# Minibinder mutations at the interface with ribosome-binding factor A

The target is ribosome-binding factor A.

Target sequence: MKNNPRISRINDEILKELSQIIRGELKDPRIGSMTSVVRAETTPDLKYCKVYVSVLGNDEEKNSVMQGLKNATGFIRRLVAQRVNLRITPEFTFKLDESAEYAIHMEQLLRKISKDLKEKEANEGEE

Starting binder sequence: SRLERLVKEGVKEIMELGRLKEGIDIIVNALSSAKKEEELREAAYMAFDILVYDYGMSASEAFKLVEEILEKLVSQ

Predicted structure:
Amino acid sequence: MKNNPRISRINDEILKELSQIIRGELKDPRIGSMTSVVRAETTPDLKYCKVYVSVLGNDEEKNSVMQGLKNATGFIRRLVAQRVNLRITPEFTFKLDESAEYAIHMEQLLRKISKDLKEKEANEGEE
Amino acid sequence: SRLERLVKEGVKEIMELGRLKEGIDIIVNALSSAKKEEELREAAYMAFDILVYDYGMSASEAFKLVEEILEKLVSQ
């Protein structure tokens, strides 16, 4: 999504407003305390916006938050329409983003692989 | 860079062409000639990010694929 500076600016404005709304303006407190908005990707025609969210918690808690966001989509869209001056306010779809959780797993994997490669080189010819 | 190009090519083989083994082999072969720790890190994160954000793969599945690539580099 790097083809349109105007869409990129719109995504940034939507991200800012979504973060504020989700953090403290939804009735369900589980959503605000557990959720961070990571990225917003709006189609060039402004009809749809995919919103990636990071949710703290186990799988059950993540599913509950995602259902709560889905149920609150209409309310969220109305607030964005009031606060972000767009000709068309997009329909939001929320997607769970677990990438940050895997950073620790990735670092552990890389450490193991580097160690394994060093051991493979050291052991060549020792038998 | 050459590593970046080959990682993207390998991921494309997997995700767009359905050629799992061929795509993994492209990335493993690129890393076999440049086994520096920083290049392993670069390739792993690049592949993971492309799989998740460009192709919509779940983080857990993307991680398992990256793990498979790197473990194949060790075992060859």

All structures and outcomes here are computed predictions, and none has been tested by experiment.

## Interface edges and helix 1

The first variant combines Y53T and L73V. Binder Y53, in helix 3, lies against target R39 and D97 and hydrogen-bonds to D97 and S99, while L73, in helix 4, touches target L117. Predicted stability is about the same, so the starting design remains the running best. Neither smaller residue keeps a steady contact, although binder K35 now reaches target L117. The lost contacts appear dispensable in this background.

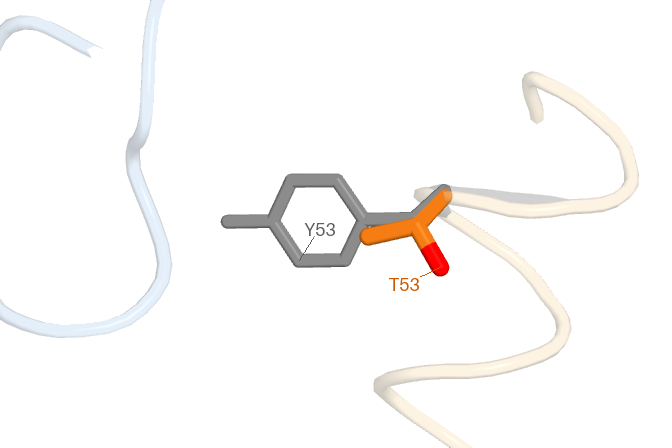
Y53T, with the old binder overlaid on the new pose, the old side chain gray and the new one orange; target residues, blue in close-ups, are too distant to be drawn. Here and below, any dashes link polar atoms that lie close in one sampled model; the text follows the consensus of the predictions, so the two can differ.

L6E replaces a helix 1 leucine that has no lasting contact with the target. The mutation is predicted to neither stabilize nor destabilize the complex and is not kept. The glutamate also stays clear of the target.

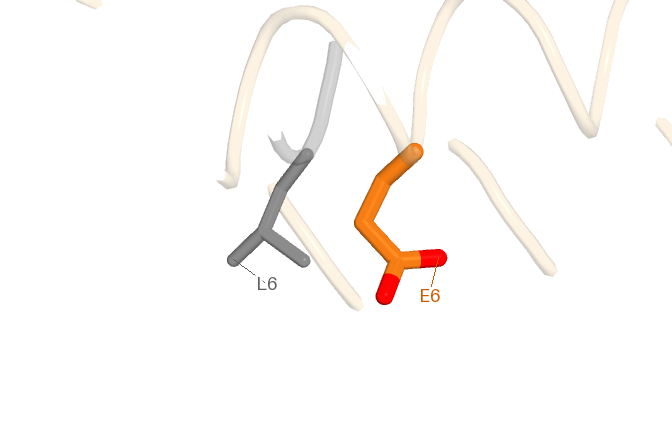
L6E, with no target residue near enough to be drawn.

## Helices 3 and 4 along the target helix

L70I and V74A both alter helix 4. Binder L70 rests on target L109 and I113, and V74 meets target I113, D116 and L117, with a backbone hydrogen bond to K120. The pair leaves predicted stability essentially unchanged and is set aside. I70 preserves the leucine's contacts while A74 retains only I113, suggesting that the end of this helix contributes little.

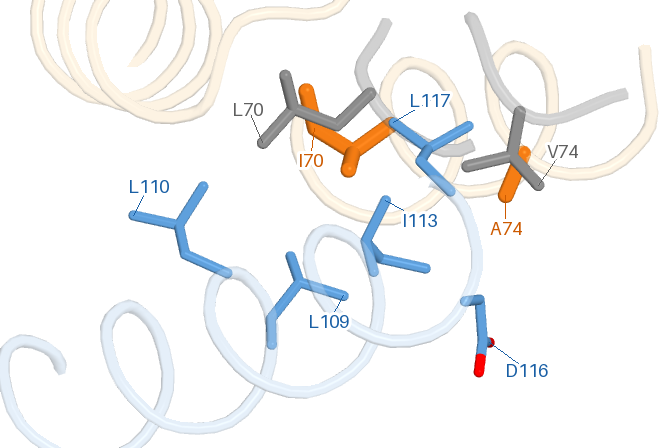
V74A and L70I with target L109, L110, I113, D116 and L117.

The next variant pairs Y53K, at the tyrosine beside target R39, D97 and S99, with F63Y, at a helix 4 ring lying on target Y102, H105, M106 and L109. The modelled complex is about as stable as the running best, which stands. K53 finds no steady partner. Y63 keeps the ring's contacts and adds a hydrogen bond to the target H105 backbone, so the site seems to accept either aromatic residue.

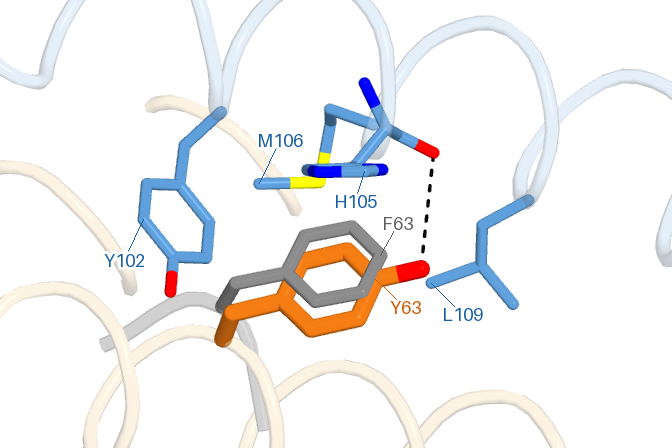
F63Y with target Y102, H105, M106 and L109.

Y53I removes the same tyrosine, and S75E replaces a helix 4 serine that only grazes target K120. No real shift in stability is predicted, and neither is retained. I53 loses hold of the target, and E75 forms no salt bridge with the nearby lysine.

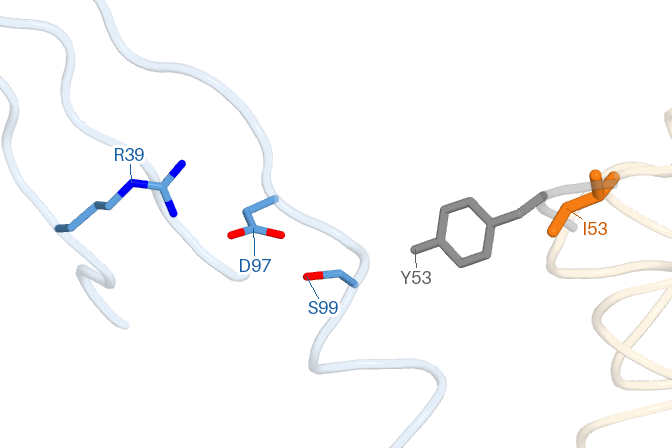
Y53I with target R39, D97 and S99.

Binder L40, in helix 3, only brushes target L110, I113, S114 and L117. L40M has no appreciable effect on predicted stability and is dropped. The flexible methionine settles against target I113 and L117, but binder Y45 loses target L110, which may offset the gain.

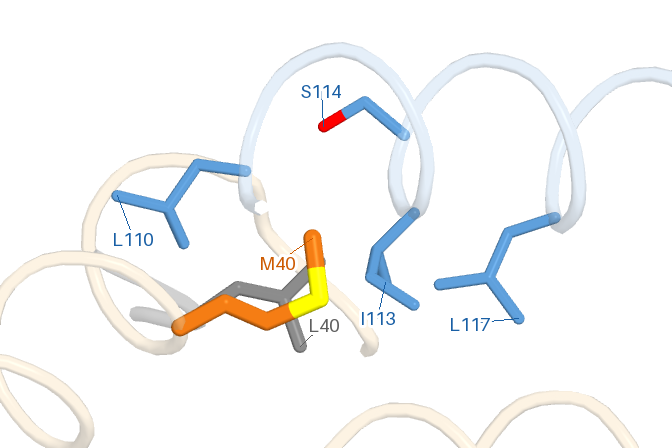
L40M with target L110, I113, S114 and L117.

V66A shortens a helix 4 side chain that sits against target M106. This mutation is predicted to destabilize the complex and is rejected. Alanine scarcely reaches M106, and binder Y45 and S60 lose target L110 and Y102, respectively. The valine probably fills hydrophobic space that a methyl group leaves open.

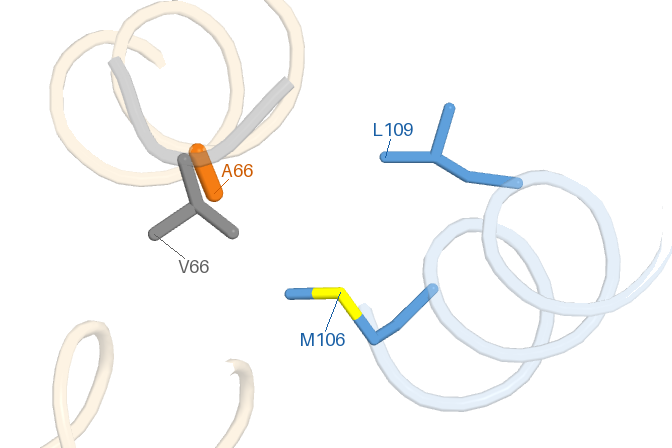
V66A with target M106 and L109.

R41Y replaces a helix 3 arginine that forms a salt bridge with target E107 and touches L110, and L70F replaces the leucine on target L109 and I113. Computed stability stays level, and the running best is unchanged. Y41 keeps L110 without the salt bridge, F70 trades L109 for L110, and binder L40 and A44 engage target L117 and L110. Added packing may compensate for the lost charge pair.

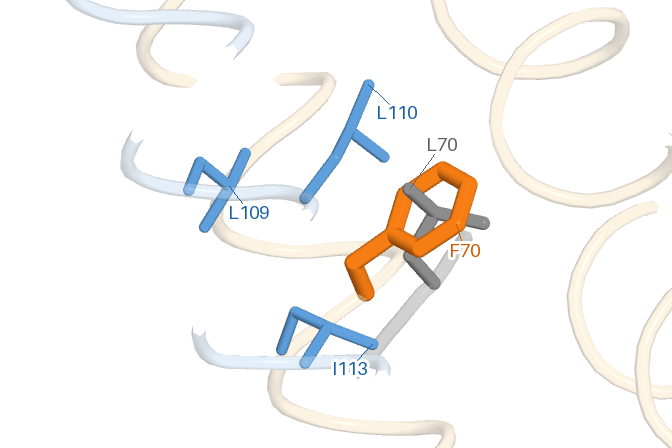
L70F with target L109, L110 and I113.

L73V, now alone, shortens the side chain that touches target L117. The complex is predicted to be about equally stable, and leucine stays. V73 loses the contact and binder K35 again takes it up, consistent with a peripheral role for position 73.

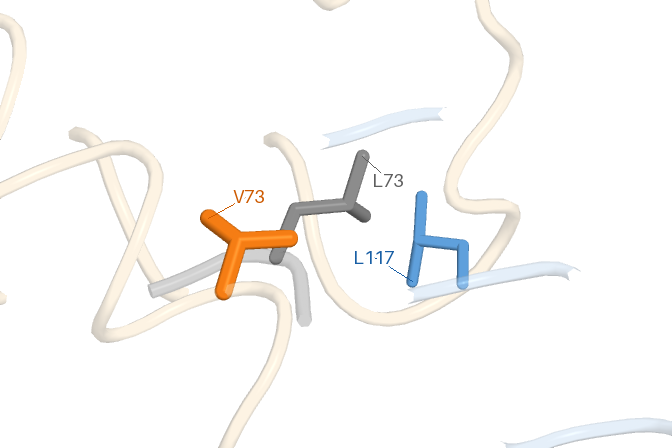
L73V with target L117.

Y53F removes the hydroxyl from the ring that touches target R39 and hydrogen-bonds to D97 and S99. The prediction shows little difference, and the mutation is not adopted. F53 lies against target Y52 and D97 without hydrogen bonds, which therefore seem unnecessary in the starting design.

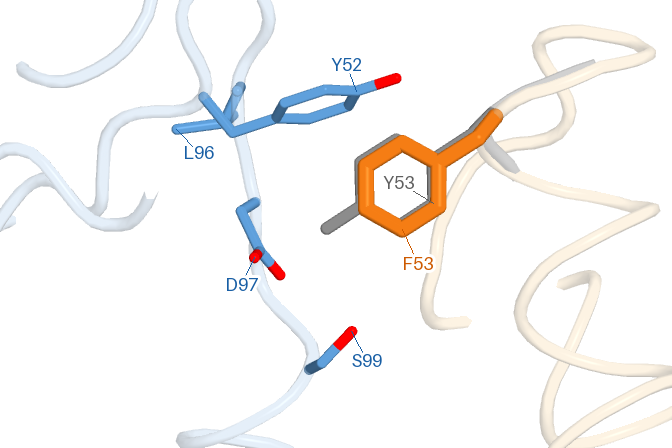
Y53F, with the old binder overlaid on the new pose, beside target Y52, L96, D97 and S99.

A44F enlarges a helix 3 residue in faint contact with target M106 and L110, while L73Y replaces the leucine on target L117. Together they are predicted to destabilize the complex, and both are discarded. F44 reaches target L110 and I113, but Y73 only skims L117 and K120. Binder Y53 loses target D97, and V74 loses target I113. The added bulk may shift the helices, though neither mutation can be singled out.

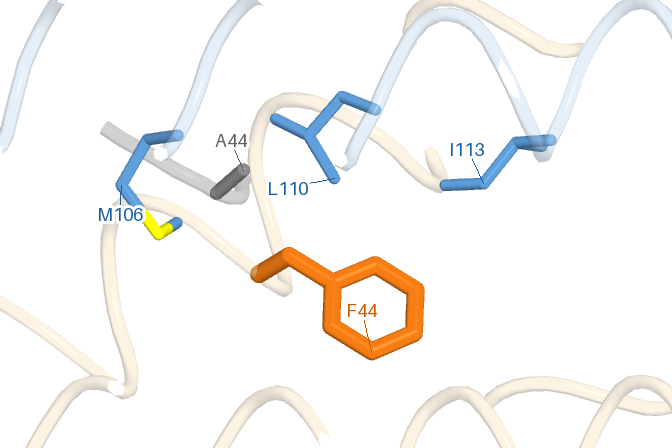
A44F with target M106, L110 and I113.

L73M puts another hydrophobic side chain in place of the leucine on target L117. Predicted stability holds steady, as does the running best. Methionine makes the same contact, as expected for a conservative exchange.

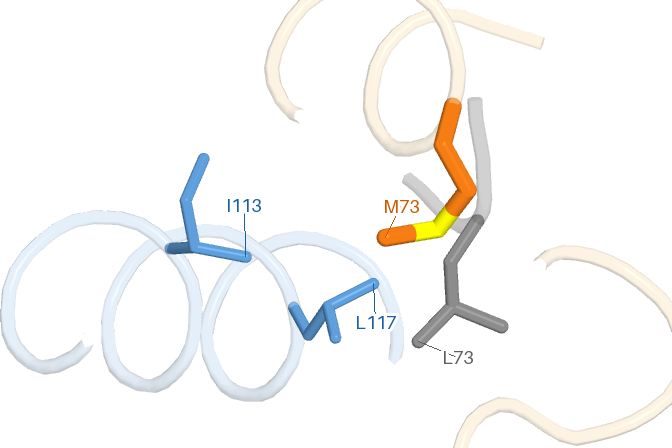
L73M with target I113 and L117.

## The target's loop, strands and adjoining helix

A59W and L70Y place aromatic rings in helix 4, where A59 touches target E98 and Y102 and L70 touches target L109 and I113. The variant is predicted to stabilize the complex and becomes the running best. W59 spreads over target D97, E98, S99 and Y102, Y70 covers L110 and I113, and binder E37 gains a hydrogen bond to target S114. The broad indole plausibly buries surface that alanine cannot, but neither mutation is tested alone.

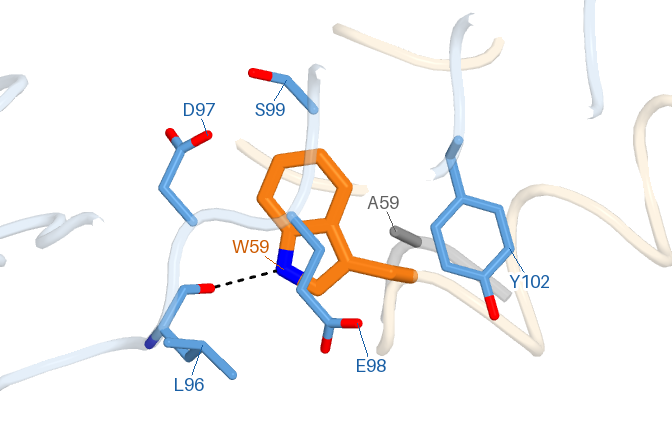
A59W with target L96, D97, E98, S99 and Y102.

G56D adds a side chain in the binder loop between helices 3 and 4, where glycine has no steady target contact. Further stabilization of the complex is predicted, and the mutation joins A59W and L70Y in the running best. D56 forms salt bridges with K50 and K95 on the target's strands. As the only mutation, it earns the credit, most likely by bringing a negative charge to these lysines.

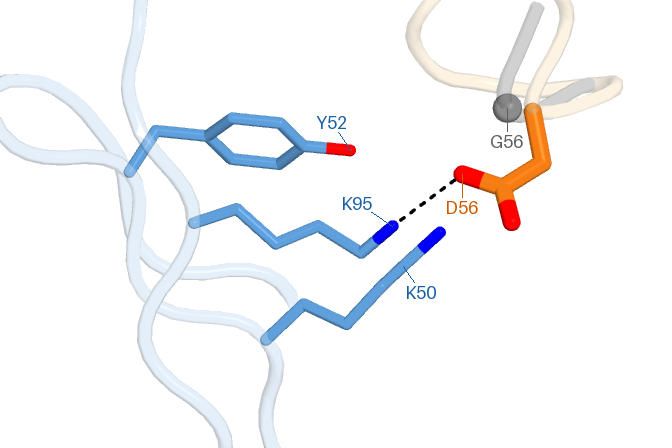
G56D with target K50, Y52 and K95.

Y53R and E67K each introduce a positive charge. In the running best, Y53 touches target R39 and Y52 and hydrogen-bonds to D97, while E67, in helix 4, touches target L109. The pair is predicted to destabilize the complex severely and is rejected. R53 pairs with target E41 but sits close to the like-charged R39, and K67 still touches L109. Repulsion may contribute, but the earlier variant with lysine at 53 was tolerated, so the changed background or E67K may matter.

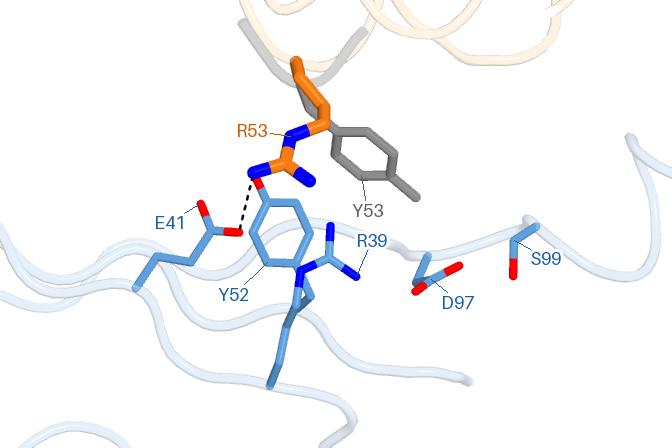
Y53R with target R39, E41, Y52, D97 and S99.

Binder Y45, in helix 3, lies on target A103 and M106 and hydrogen-bonds to E107 and the A103 backbone. Y45F makes little difference to predicted stability, so tyrosine remains. The phenylalanine contacts target A103, M106, E107 and L110, suggesting that ring packing can make up for the missing hydroxyl.

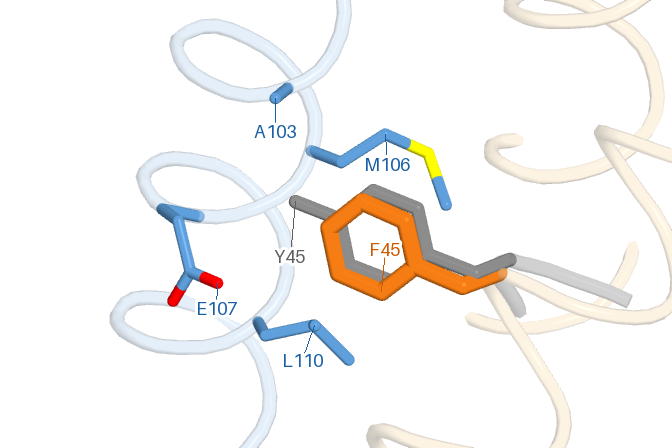
Y45F with target A103, M106, E107 and L110.

D56A replaces the aspartate paired with target K50 and K95, and E67L replaces the glutamate on target L109. A large destabilization of the complex is predicted, and the running best stands. The variant cannot be placed reliably on the target, so its contacts are unknown. Losing the salt bridges probably contributes, but earlier designs docked without them, so E67L may share responsibility.

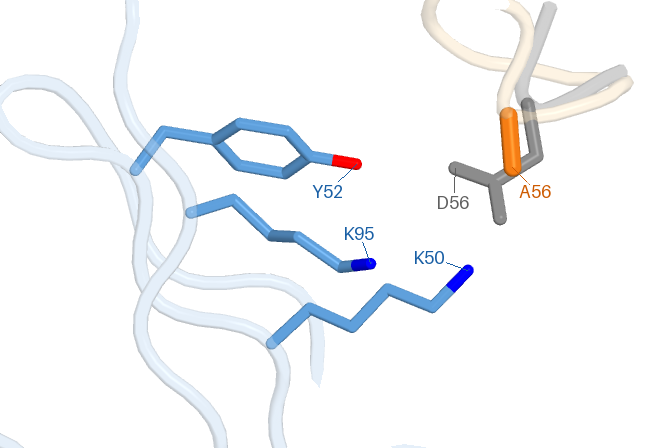
D56A with target K50, Y52 and K95.

Y53L removes the ring beside target R39, Y52 and D97, and Y70L restores the original leucine where tyrosine covers target L110 and I113. This combination is predicted to destabilize the complex strongly and is not carried forward. L53 has no steady contact, and L70 returns to target L109 and I113. Since Y53 was replaceable earlier, either it matters more alongside W59 and D56 or the loss of Y70 is costly. The contacts do not settle which.

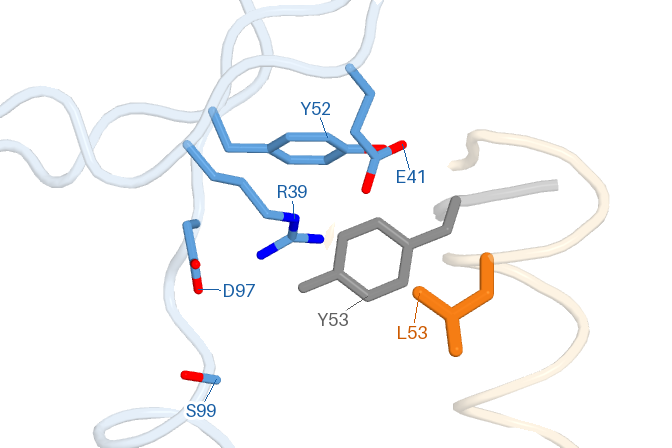
Y53L with target R39, E41, Y52, D97 and S99.

## The complete interface

The best design carries G56D, A59W and L70Y. Its interface is modelled with confidence, and the complex is predicted to be far more stable than the starting one.

Final binder sequence: SRLERLVKEGVKEIMELGRLKEGIDIIVNALSSAKKEEELREAAYMAFDILVYDYDMSWSEAFKLVEEIYEKLVSQ

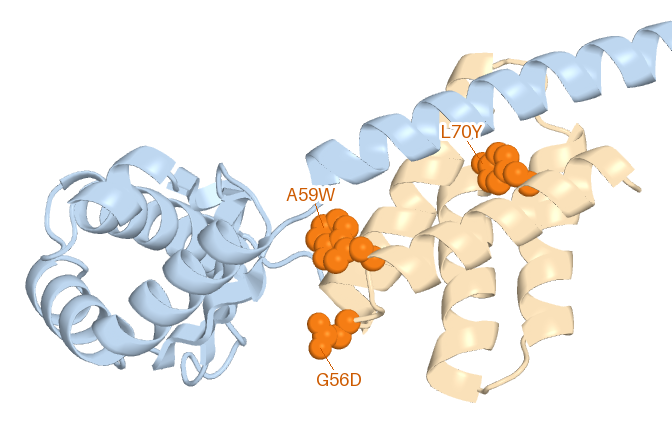
The final complex, with the target pale blue, the binder pale orange and side chains that differ from the start as orange spheres.

The predictions favor a binder that covers the target helix at Y102, M106, L109, L110 and I113 with hydrophobic side chains. Aromatic rings at binder positions 45, 48 and 63 supply much of this surface, with or without a hydroxyl at 45 and 63, and position 66 needs more bulk than alanine against target M106. Tryptophan at 59, across target D97 to Y102, and tyrosine at 70, on target L110 and I113, are favored as a pair. The clearest individual preference is aspartate at 56, facing target K50 and K95.

With these in place, the predictions favor keeping binder Y53 and E67, since every variant that then changes either fares much worse, though always alongside another mutation. They also argue against shrinking V66, removing the charge at 56, or putting large rings at 44 and 73 together. Binder position 6 and the end of helix 4 tolerate modest changes but offer no predicted gain in the variants tried.